# Substitutions in an antibody Fv against a 2Fe-2S protein

The target was a 2Fe-2S iron-sulfur cluster-binding protein from Eubacteriales.

Target sequence: MKGNVVTLTSNNRETILKIAKEQNIKIKSFCKRGICGRCLVKVIDGNVSRPTEKEIKKIGQSGIKEGYRLACQTQFSGRLKLEV

Starting Fv, numbered sequentially along each chain: VH: EVQLQESGPSLVKPSQTLSLTCSVTGDSVTSDLWSWIRKFPGNKLEYMGYIDDDGSTGYHPSLKSRISITRDTSKNQYYLQLNSVTTEDTATYYCASEDGEVWGAGTTVTVSS VL: DIVLTQSPATLSVTPGDSVSLSCRASQSVDISLHWYQQKSHESPRLLIKYATNRESGIPSRFSGSGSGTDFTLSINSVETEDFGMYFCQQATSDLPTFGGGTKLEIK

Co-folded model of the target and the binder:
Amino acid sequence: MKGNVVTLTSNNRETILKIAKEQNIKIKSFCKRGICGRCLVKVIDGNVSRPTEKEIKKIGQSGIKEGYRLACQTQFSGRLKLEV
Amino acid sequence: EVQLQESGPSLVKPSQTLSLTCSVTGDSVTSDLWSWIRKFPGNKLEYMGYIDDDGSTGYHPSLKSRISITRDTSKNQYYLQLNSVTTEDTATYYCASEDGEVWGAGTTVTVSS
Amino acid sequence: DIVLTQSPATLSVTPGDSVSLSCRASQSVDISLHWYQQKSHESPRLLIKYATNRESGIPSRFSGSGSGTDFTLSINSVETEDFGMYFCQQATSDLPTFGGGTKLEIK
Repeated sequence: MKGNVVTLTSNNRETILKIAKEQNIKIKSFCKRGICGRCLVKVIDGNVSRPTEKEIKKIGQSGIKEGYRLACQTQFSGRLKLEV
Repeated sequence: EVQLQESGPSLVKPSQTLSLTCSVTGDSVTSDLWSWIRKFPGNKLEYMGYIDDDGSTGYHPSLKSRISITRDTSKNQYYLQLNSVTTEDTATYYCASEDGEVWGAGTTVTVSS
Repeated sequence: DIVLTQSPATLSVTPGDSVSLSCRASQSVDISLHWYQQKSHESPRLLIKYATNRESGIPSRFSGSGSGTDFTLSINSVETEDFGMYFCQQATSDLPTFGGGTKLEIK
């Protein structure tokens, strides 16, 4: 994998996209509603919300198993390490 | 079931404006991202641009000076306008959902004198 | 621009053959690579999204593999309805781009 590895931290349960924006970490996005699939990230370490139906439909079970998620659909709190 | 249908002229003269309509049924034009894509003679596909659910647009850099994508929510339609056409704009034009799951049937436009 | 190079340009096969179509990206697109089929006089039809995720209603003889820059669409035991054009598309940038296509034709 060839992207940048970043660590996000949040005291509250928020989307990956929101926290990344607050920490000035660029993640591409169009719709912020899981429609376009442009906010793809790979979770390396940390606990995230369950995959949404939109994420499963868009990425597929295989991609989800490999750690791929949509930053606009995936929430976390605490520490999260991901590849953008 | 979402369906898309293109309509517009099949023949346009050089230097004129090509105007196409995509009619959306089975979904609201504001609930998804919608695209215009064209296929040239020789089977080359070009992504021309999109309009998103809040009305923002993105365009192919080579078309940016002469393309416009708009919508009319009351008619549930979105539109392509391509100014100053040349014979090189001869293609089959498709409307499609941005994710590529739904496509119109396509409309062939010839640019010729 | 991310350039997608498809090879070969043409595949001539007999029904029942198994084939592999290649798509190579000029830079990594991770898994954001999609495959389309287009038969004569039809619209493009999405086959595979995100490199491996077969679209609903697509026969299981179609499969996709790869990540990063090298991707393959495989058709196990080609059927007569499979002849036509195949395109890959990347969607990692603001503007998706398509490969030049592979024509699958009857030998």

All structures and binding effects described here were predicted by computation, not measured in a laboratory.

## Step 1: heavy-chain Glu101His, light-chain Ser32Ala and Thr52Ala

Heavy-chain Glu101, in CDR-H3, formed a salt bridge with target Lys57. Light-chain Ser32 and Thr52 only grazed target Leu40 and Ser62, respectively. With all three replaced, predicted affinity fell, and the starting design remained the template. No reliable binding pose emerged. Losing the charge pair may have mattered, although the alanines could also have contributed.

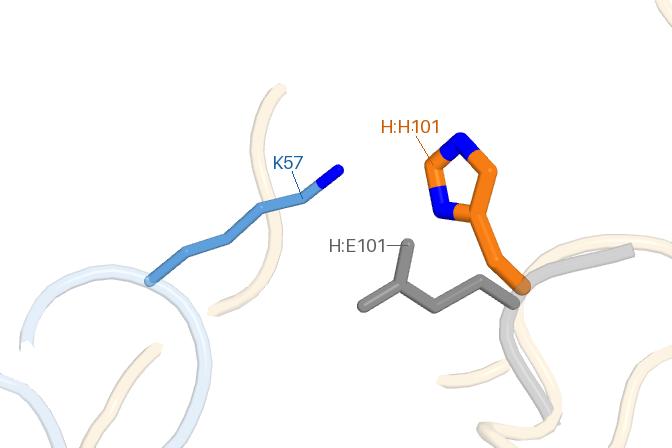
Heavy-chain Glu101His near target Lys57, with the old side chain gray, the new one orange and target residues blue. These views use one predicted model apiece and draw its polar contacts as dashes; the discussion ignores those that don't recur across predictions.

## Step 2: light-chain Tyr50Glu and Asn53Tyr

In CDR-L2, Tyr50 hydrogen-bonded to the backbone of target Gly37 and packed against Leu40, Lys58 and Ile59. Asn53 bonded to the backbone of target Lys57 and Lys58 and rested against Ile59 and Gly60. The modelled interaction got weaker, so the template was kept. The variant's placement was uncertain, but glutamate probably could not replace the ring's packing, nor tyrosine the compact amide's bonds.

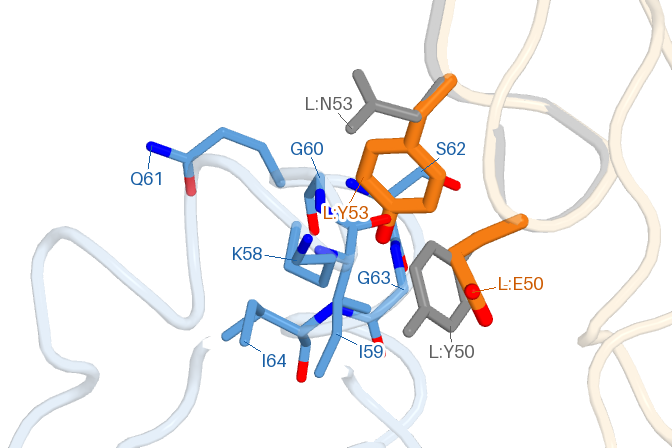
Light-chain Tyr50Glu and Asn53Tyr, overlaid on the earlier pose beside target Lys58 through Ile64.

## Step 3: heavy-chain Asp52Lys, light-chain Ser93Ala

Heavy-chain Asp52, in CDR-H2, had no lasting target contact, and light-chain Ser93, in CDR-L3, brushed target Lys28. Predicted affinity rose, and this variant became the template.

Lys52 packed against target Phe30 and hydrogen-bonded to its backbone, while the backbone of Ala93 bonded to target Arg38. Heavy-chain Glu98 also gained packing with target Phe30, and light-chain Tyr50 with Gly37. Lysine's long hydrocarbon stem and terminal amine plausibly reached what aspartate could not, though neither substitution was tested alone.

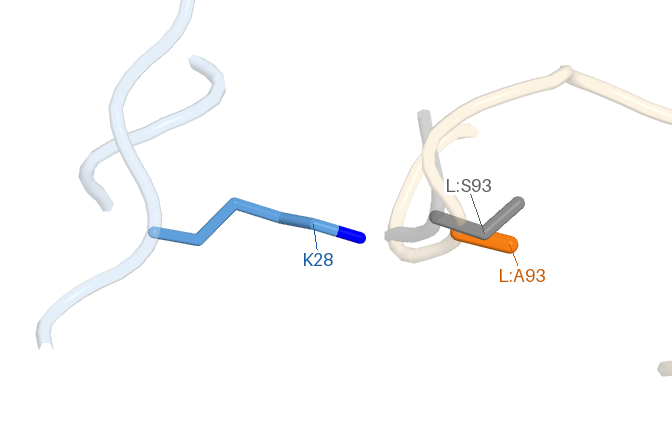
Light-chain Ser93Ala beside target Lys28.

## Step 4: heavy-chain Lys52Tyr, light-chain Asp94Met

Heavy-chain Lys52 held those new contacts with target Phe30, and light-chain Asp94 made a backbone hydrogen bond to target Arg38. Predicted affinity fell sharply, and the pair was discarded. No dependable pose was found. A rigid ring may have fitted poorly where lysine could bend, and methionine removed a negative charge near basic target residues.

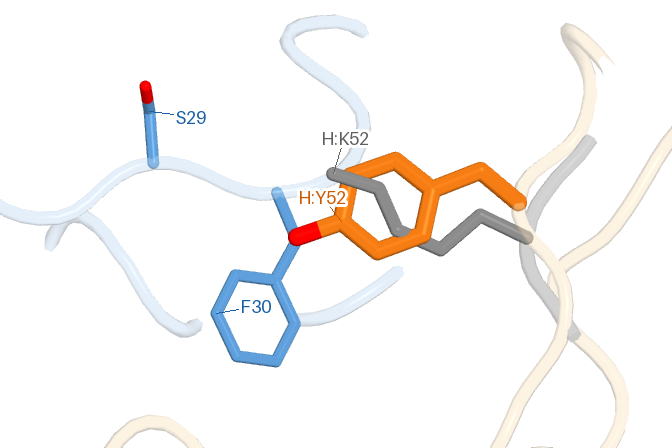
Heavy-chain Lys52Tyr near target Ser29 and Phe30.

## Step 5: heavy-chain Leu33Arg and Tyr50Arg

Leu33, in CDR-H1, packed against target Phe30, Cys31 and Ile35, and Tyr50, in CDR-H2, also lay against Phe30. The double substitution made the modelled interaction much weaker and was dropped. The complex could not be placed with confidence. Two positive charges were probably ill suited to this nonpolar patch.

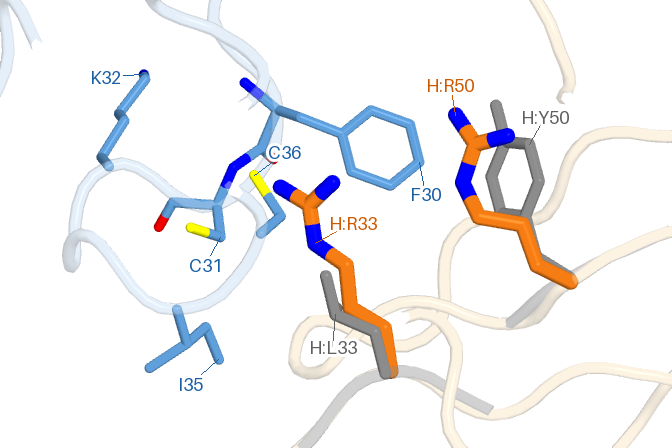
Heavy-chain Leu33Arg and Tyr50Arg, superimposed on the earlier pose near target Phe30, Cys31 and Ile35.

## Step 6: heavy-chain Asp32Asn and Asp53Tyr

Asp32 lightly touched target Arg33 and Ile35, while Asp53 packed against Arg33 and formed a salt bridge with it. A large fall in predicted affinity left the template unchanged. There was no trustworthy pose, but removing both acids near the target's arginine was a likely cause.

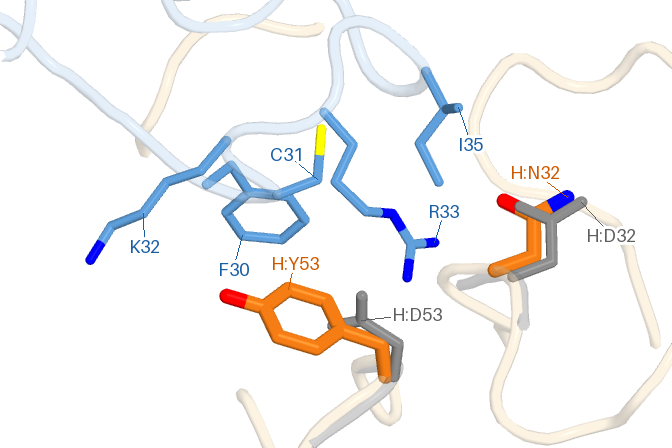
Heavy-chain Asp32Asn and Asp53Tyr, overlaid on the earlier pose around target Arg33 and Ile35.

## Step 7: heavy-chain Asp99Glu, light-chain Tyr50Asn

Heavy-chain Asp99 formed a salt bridge with target Lys58. Light-chain Tyr50 bonded to the backbone of target Cys36 and Gly37 and packed against Gly37, Lys58 and Ile59. The modelled interaction got far weaker, and neither substitution was kept. The pose was unresolved. Since glutamate preserved the charge, suspicion fell on the lost ring, although a longer acid might also have fitted badly.

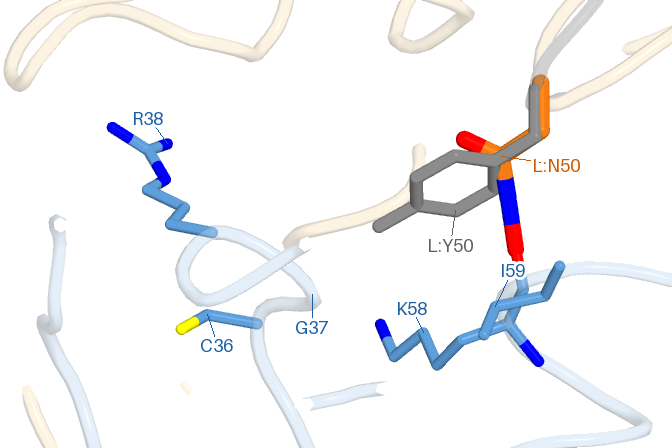
Light-chain Tyr50Asn near target Cys36, Gly37, Lys58 and Ile59.

## Step 8: heavy-chain Asp99Gly, light-chain Lys49Asn and Pro96Ile

Heavy-chain Asp99 paired with target Lys58. In the light chain, framework Lys49 bonded to the backbone of target Lys57, and Pro96 packed against Arg38. Predicted affinity fell steeply, so the template stood. No clear pose resulted. Charge pairing, side-chain reach and loop rigidity had all been altered, and any of them could have been responsible.

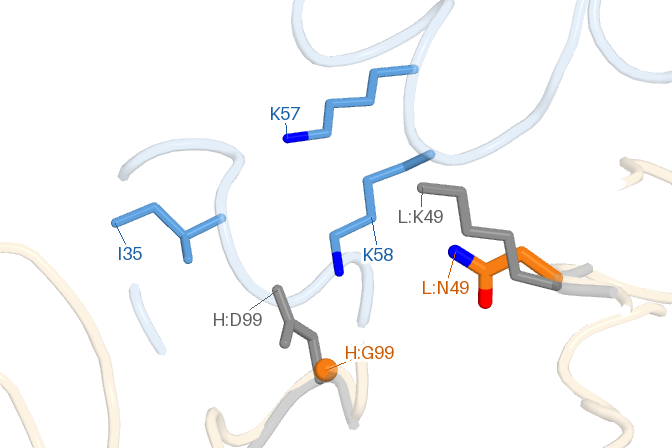
Light-chain Lys49Asn and heavy-chain Asp99Gly near target Ile35, Lys57 and Lys58.

## Step 9: heavy-chain Asp32Trp and Leu33Tyr, light-chain Asp94Asn

Heavy-chain Asp32 skimmed target Arg33 and Ile35, and Leu33 packed against Phe30, Cys31 and Ile35. Light-chain Asp94 bonded through its backbone to target Arg38. This variant was set aside after the modelled interaction weakened greatly. Its pose was unreliable. Adjacent aromatics may have crowded the target loop, and two negative charges were lost as well.

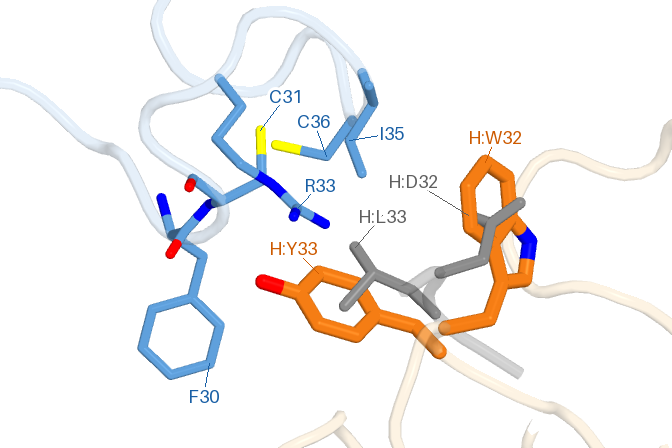
Heavy-chain Asp32Trp and Leu33Tyr near target Phe30, Cys31, Arg33 and Ile35.

## Step 10: light-chain Asp30Leu

Asp30, in CDR-L1, made no consistent contact with the target. With leucine there, predicted affinity rose sharply, giving a new template.

Leu30 packed against target Leu40, Val41, Tyr68 and Glu83. It probably buried a largely nonpolar strand surface while removing an acid that Glu83 could repel. Light-chain Thr69 also met target Met1. The gain came despite lost contacts between heavy-chain Glu98 and target Phe30, heavy-chain Glu101 and target Lys58, and light-chain Ile31 and target Leu40.

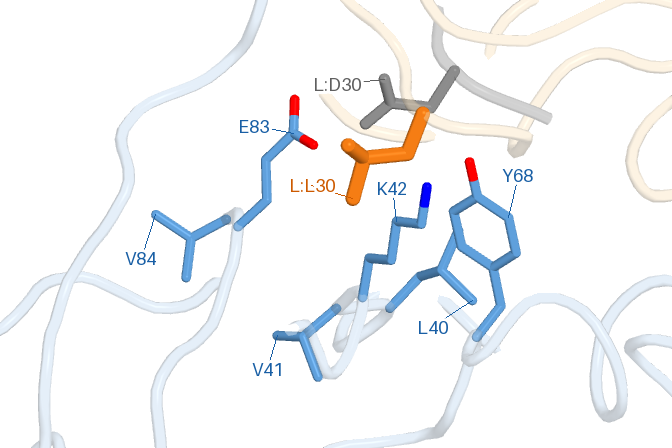
Light-chain Asp30Leu among target Leu40, Val41, Tyr68, Glu83 and Val84.

## Step 11: light-chain Ser28Glu

Ser28, also in CDR-L1, rested against target Lys2. Predicted affinity stayed about level, and serine was retained. Glu28 packed against target Lys2 and Gly3 but lay close to the like-charged Glu83. Heavy-chain Leu33 and Glu98 gained packing with target Ile35 and Phe30, respectively, while light-chain Thr69 lost target Met1. These gains and penalties may have cancelled.

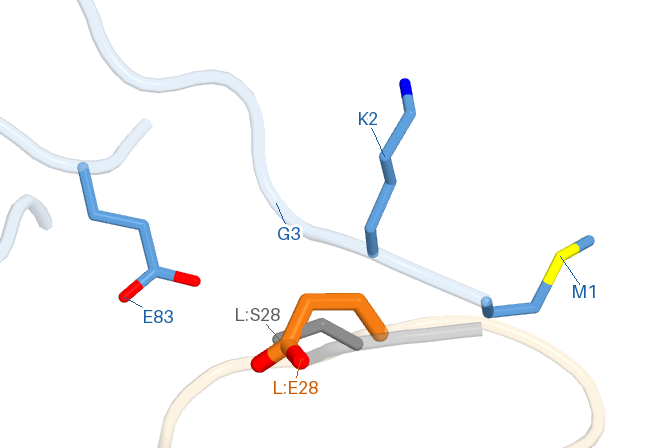
Light-chain Ser28Glu near target Met1, Lys2, Gly3 and Glu83.

## Step 12: light-chain Ser28Thr and Tyr50Arg

Ser28 touched target Lys2, while Tyr50 bonded to the backbone of target Gly37 and packed against Lys58 and Ile59. The modelled interaction became much weaker, and the template was kept.

Thr28 preserved the Lys2 contact. Arg50 retained the packing and bonded to the backbone of target Cys36, Gly37 and Lys58, while light-chain Asn53 lost its bond to Lys58. These contacts did not readily explain so large a fall. Burying a positive charge near target Arg38 and Lys58 may have cost more than the hydrogen bonds returned.

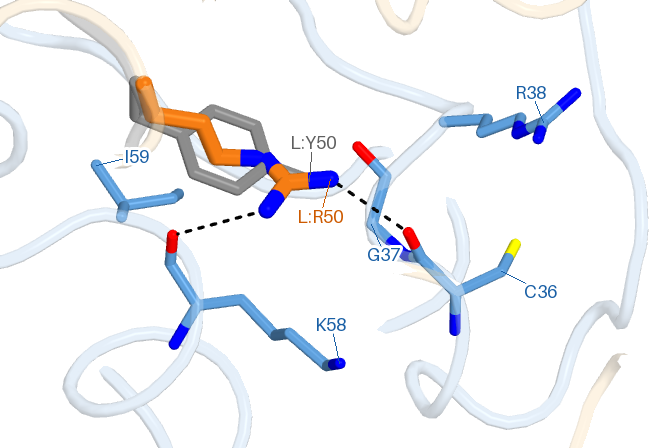
Light-chain Tyr50Arg beside target Cys36, Gly37, Arg38, Lys58 and Ile59.

## Step 13: light-chain Asp94Glu

In this template, Asp94 packed against target Lys28 and formed a salt bridge with it. Lengthening the acid left predicted affinity essentially unchanged, so aspartate stayed. Glu94 instead packed against target Phe30 and made a backbone bond to Arg38, while light-chain Tyr50 lost its bond to target Gly37. The exchange appeared roughly even.

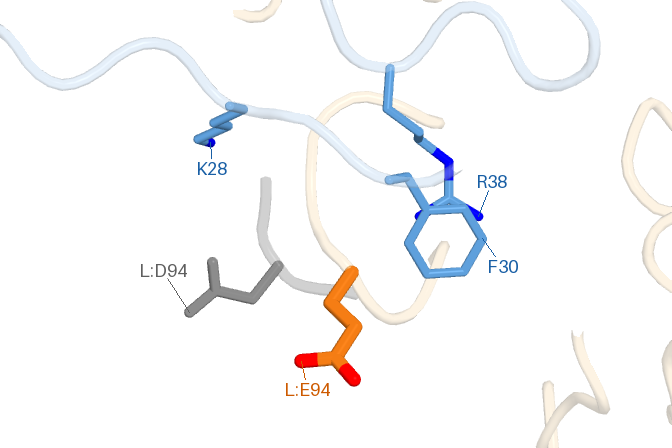
Light-chain Asp94Glu near target Lys28, Phe30 and Arg38.

## Step 14: light-chain Leu30Asn, Asn53Thr and Asp94Trp

Leu30 covered the patch around target Leu40 and Tyr68, Asn53 bonded to the backbone of target Lys57 and Lys58, and Asp94 paired with target Lys28. Predicted affinity fell a long way, and all three substitutions were discarded. No convincing pose remained. A polar residue at position 30 probably undid the benefit of step 10, though the other changes also put contacts at risk.

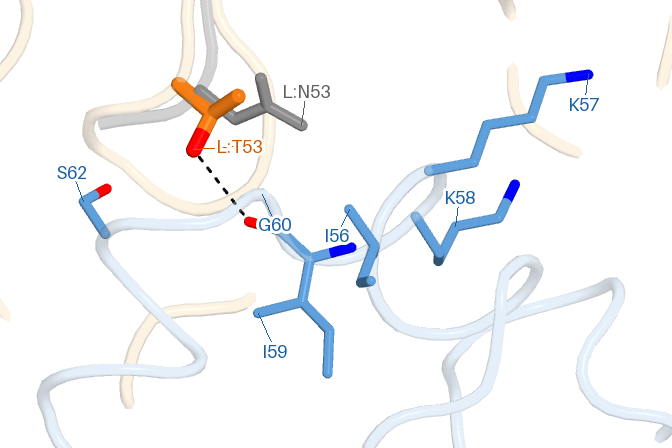
Light-chain Asn53Thr beside target Lys57, Lys58, Ile59 and Gly60.

## Step 15: heavy-chain Glu98Asp, light-chain Thr92His and Ala93Gln

Heavy-chain Glu98 formed a salt bridge with target Arg38. Light-chain Thr92 grazed target Lys28, and Ala93 grazed Lys28, Phe30 and Arg38. The modelled interaction got stronger, and the variant became the template.

Asp98 kept the salt bridge, while His92 and Gln93 made only light contact. Elsewhere in the light chain, Leu30 reached target Val84, Ile31 and Tyr50 packed against target Leu40, and Ser28 lost target Lys2. A small shift toward the nonpolar patch may explain the gain, which could not be assigned to any one substitution.

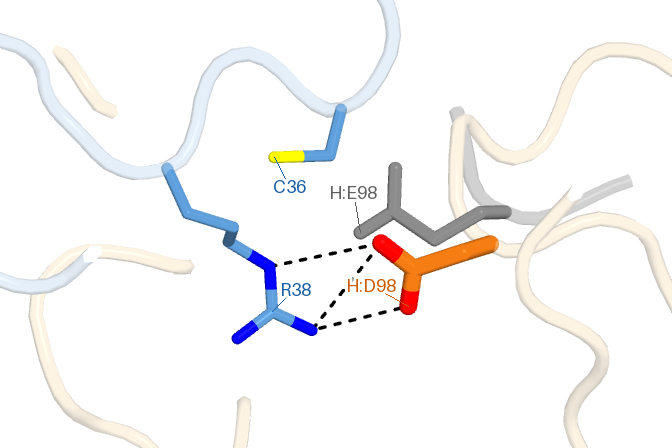
Heavy-chain Glu98Asp near target Cys36 and Arg38.

## The final design

The step 15 variant was the best overall, with a confidently modelled interface and predicted affinity far above the starting design's. It carried heavy-chain Asp52Lys and Glu98Asp, and light-chain Asp30Leu, Thr92His and Ser93Gln (by way of alanine).

Final sequence: VH: EVQLQESGPSLVKPSQTLSLTCSVTGDSVTSDLWSWIRKFPGNKLEYMGYIKDDGSTGYHPSLKSRISITRDTSKNQYYLQLNSVTTEDTATYYCASDDGEVWGAGTTVTVSS VL: DIVLTQSPATLSVTPGDSVSLSCRASQSVLISLHWYQQKSHESPRLLIKYATNRESGIPSRFSGSGSGTDFTLSINSVETEDFGMYFCQQAHQDLPTFGGGTKLEIK

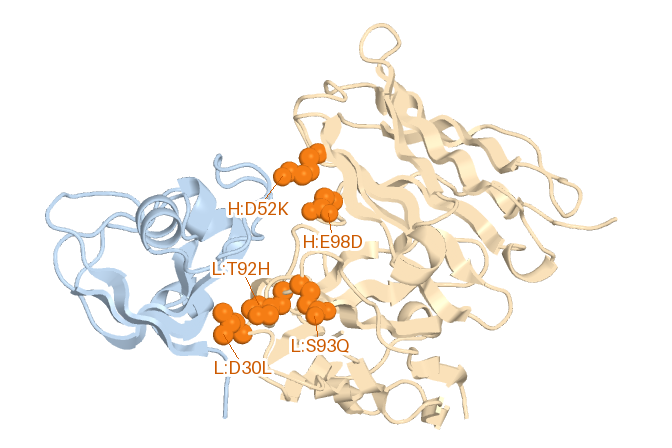
The final complex, with the target pale blue, the Fv pale orange and side chains differing from the start as orange spheres.

## What the predictions favored

The clearest preference was for a hydrophobic side chain at light-chain position 30, which joined Ile31 in covering the surface around target Leu40 and Tyr68. Around target Phe30, the predictions favored the packing of heavy-chain Leu33, Tyr50 and the flexible Lys52.

They also favored acids opposite the target's basic residues: heavy-chain Asp53 for Arg33, Asp98 for Arg38 and Asp99 for Lys58. Light-chain position 94 accepted either acid. Light-chain Tyr50 and Asn53 combined packing with bonds to the target backbone, and every variant that replaced either had lower predicted affinity.

The changes to avoid were removing those acids, adding arginine or extra bulk around target Phe30, and putting a charged or small polar residue in place of light-chain Tyr50 or Leu30. Most of these warnings came from combined substitutions, so they were less certain for any single position.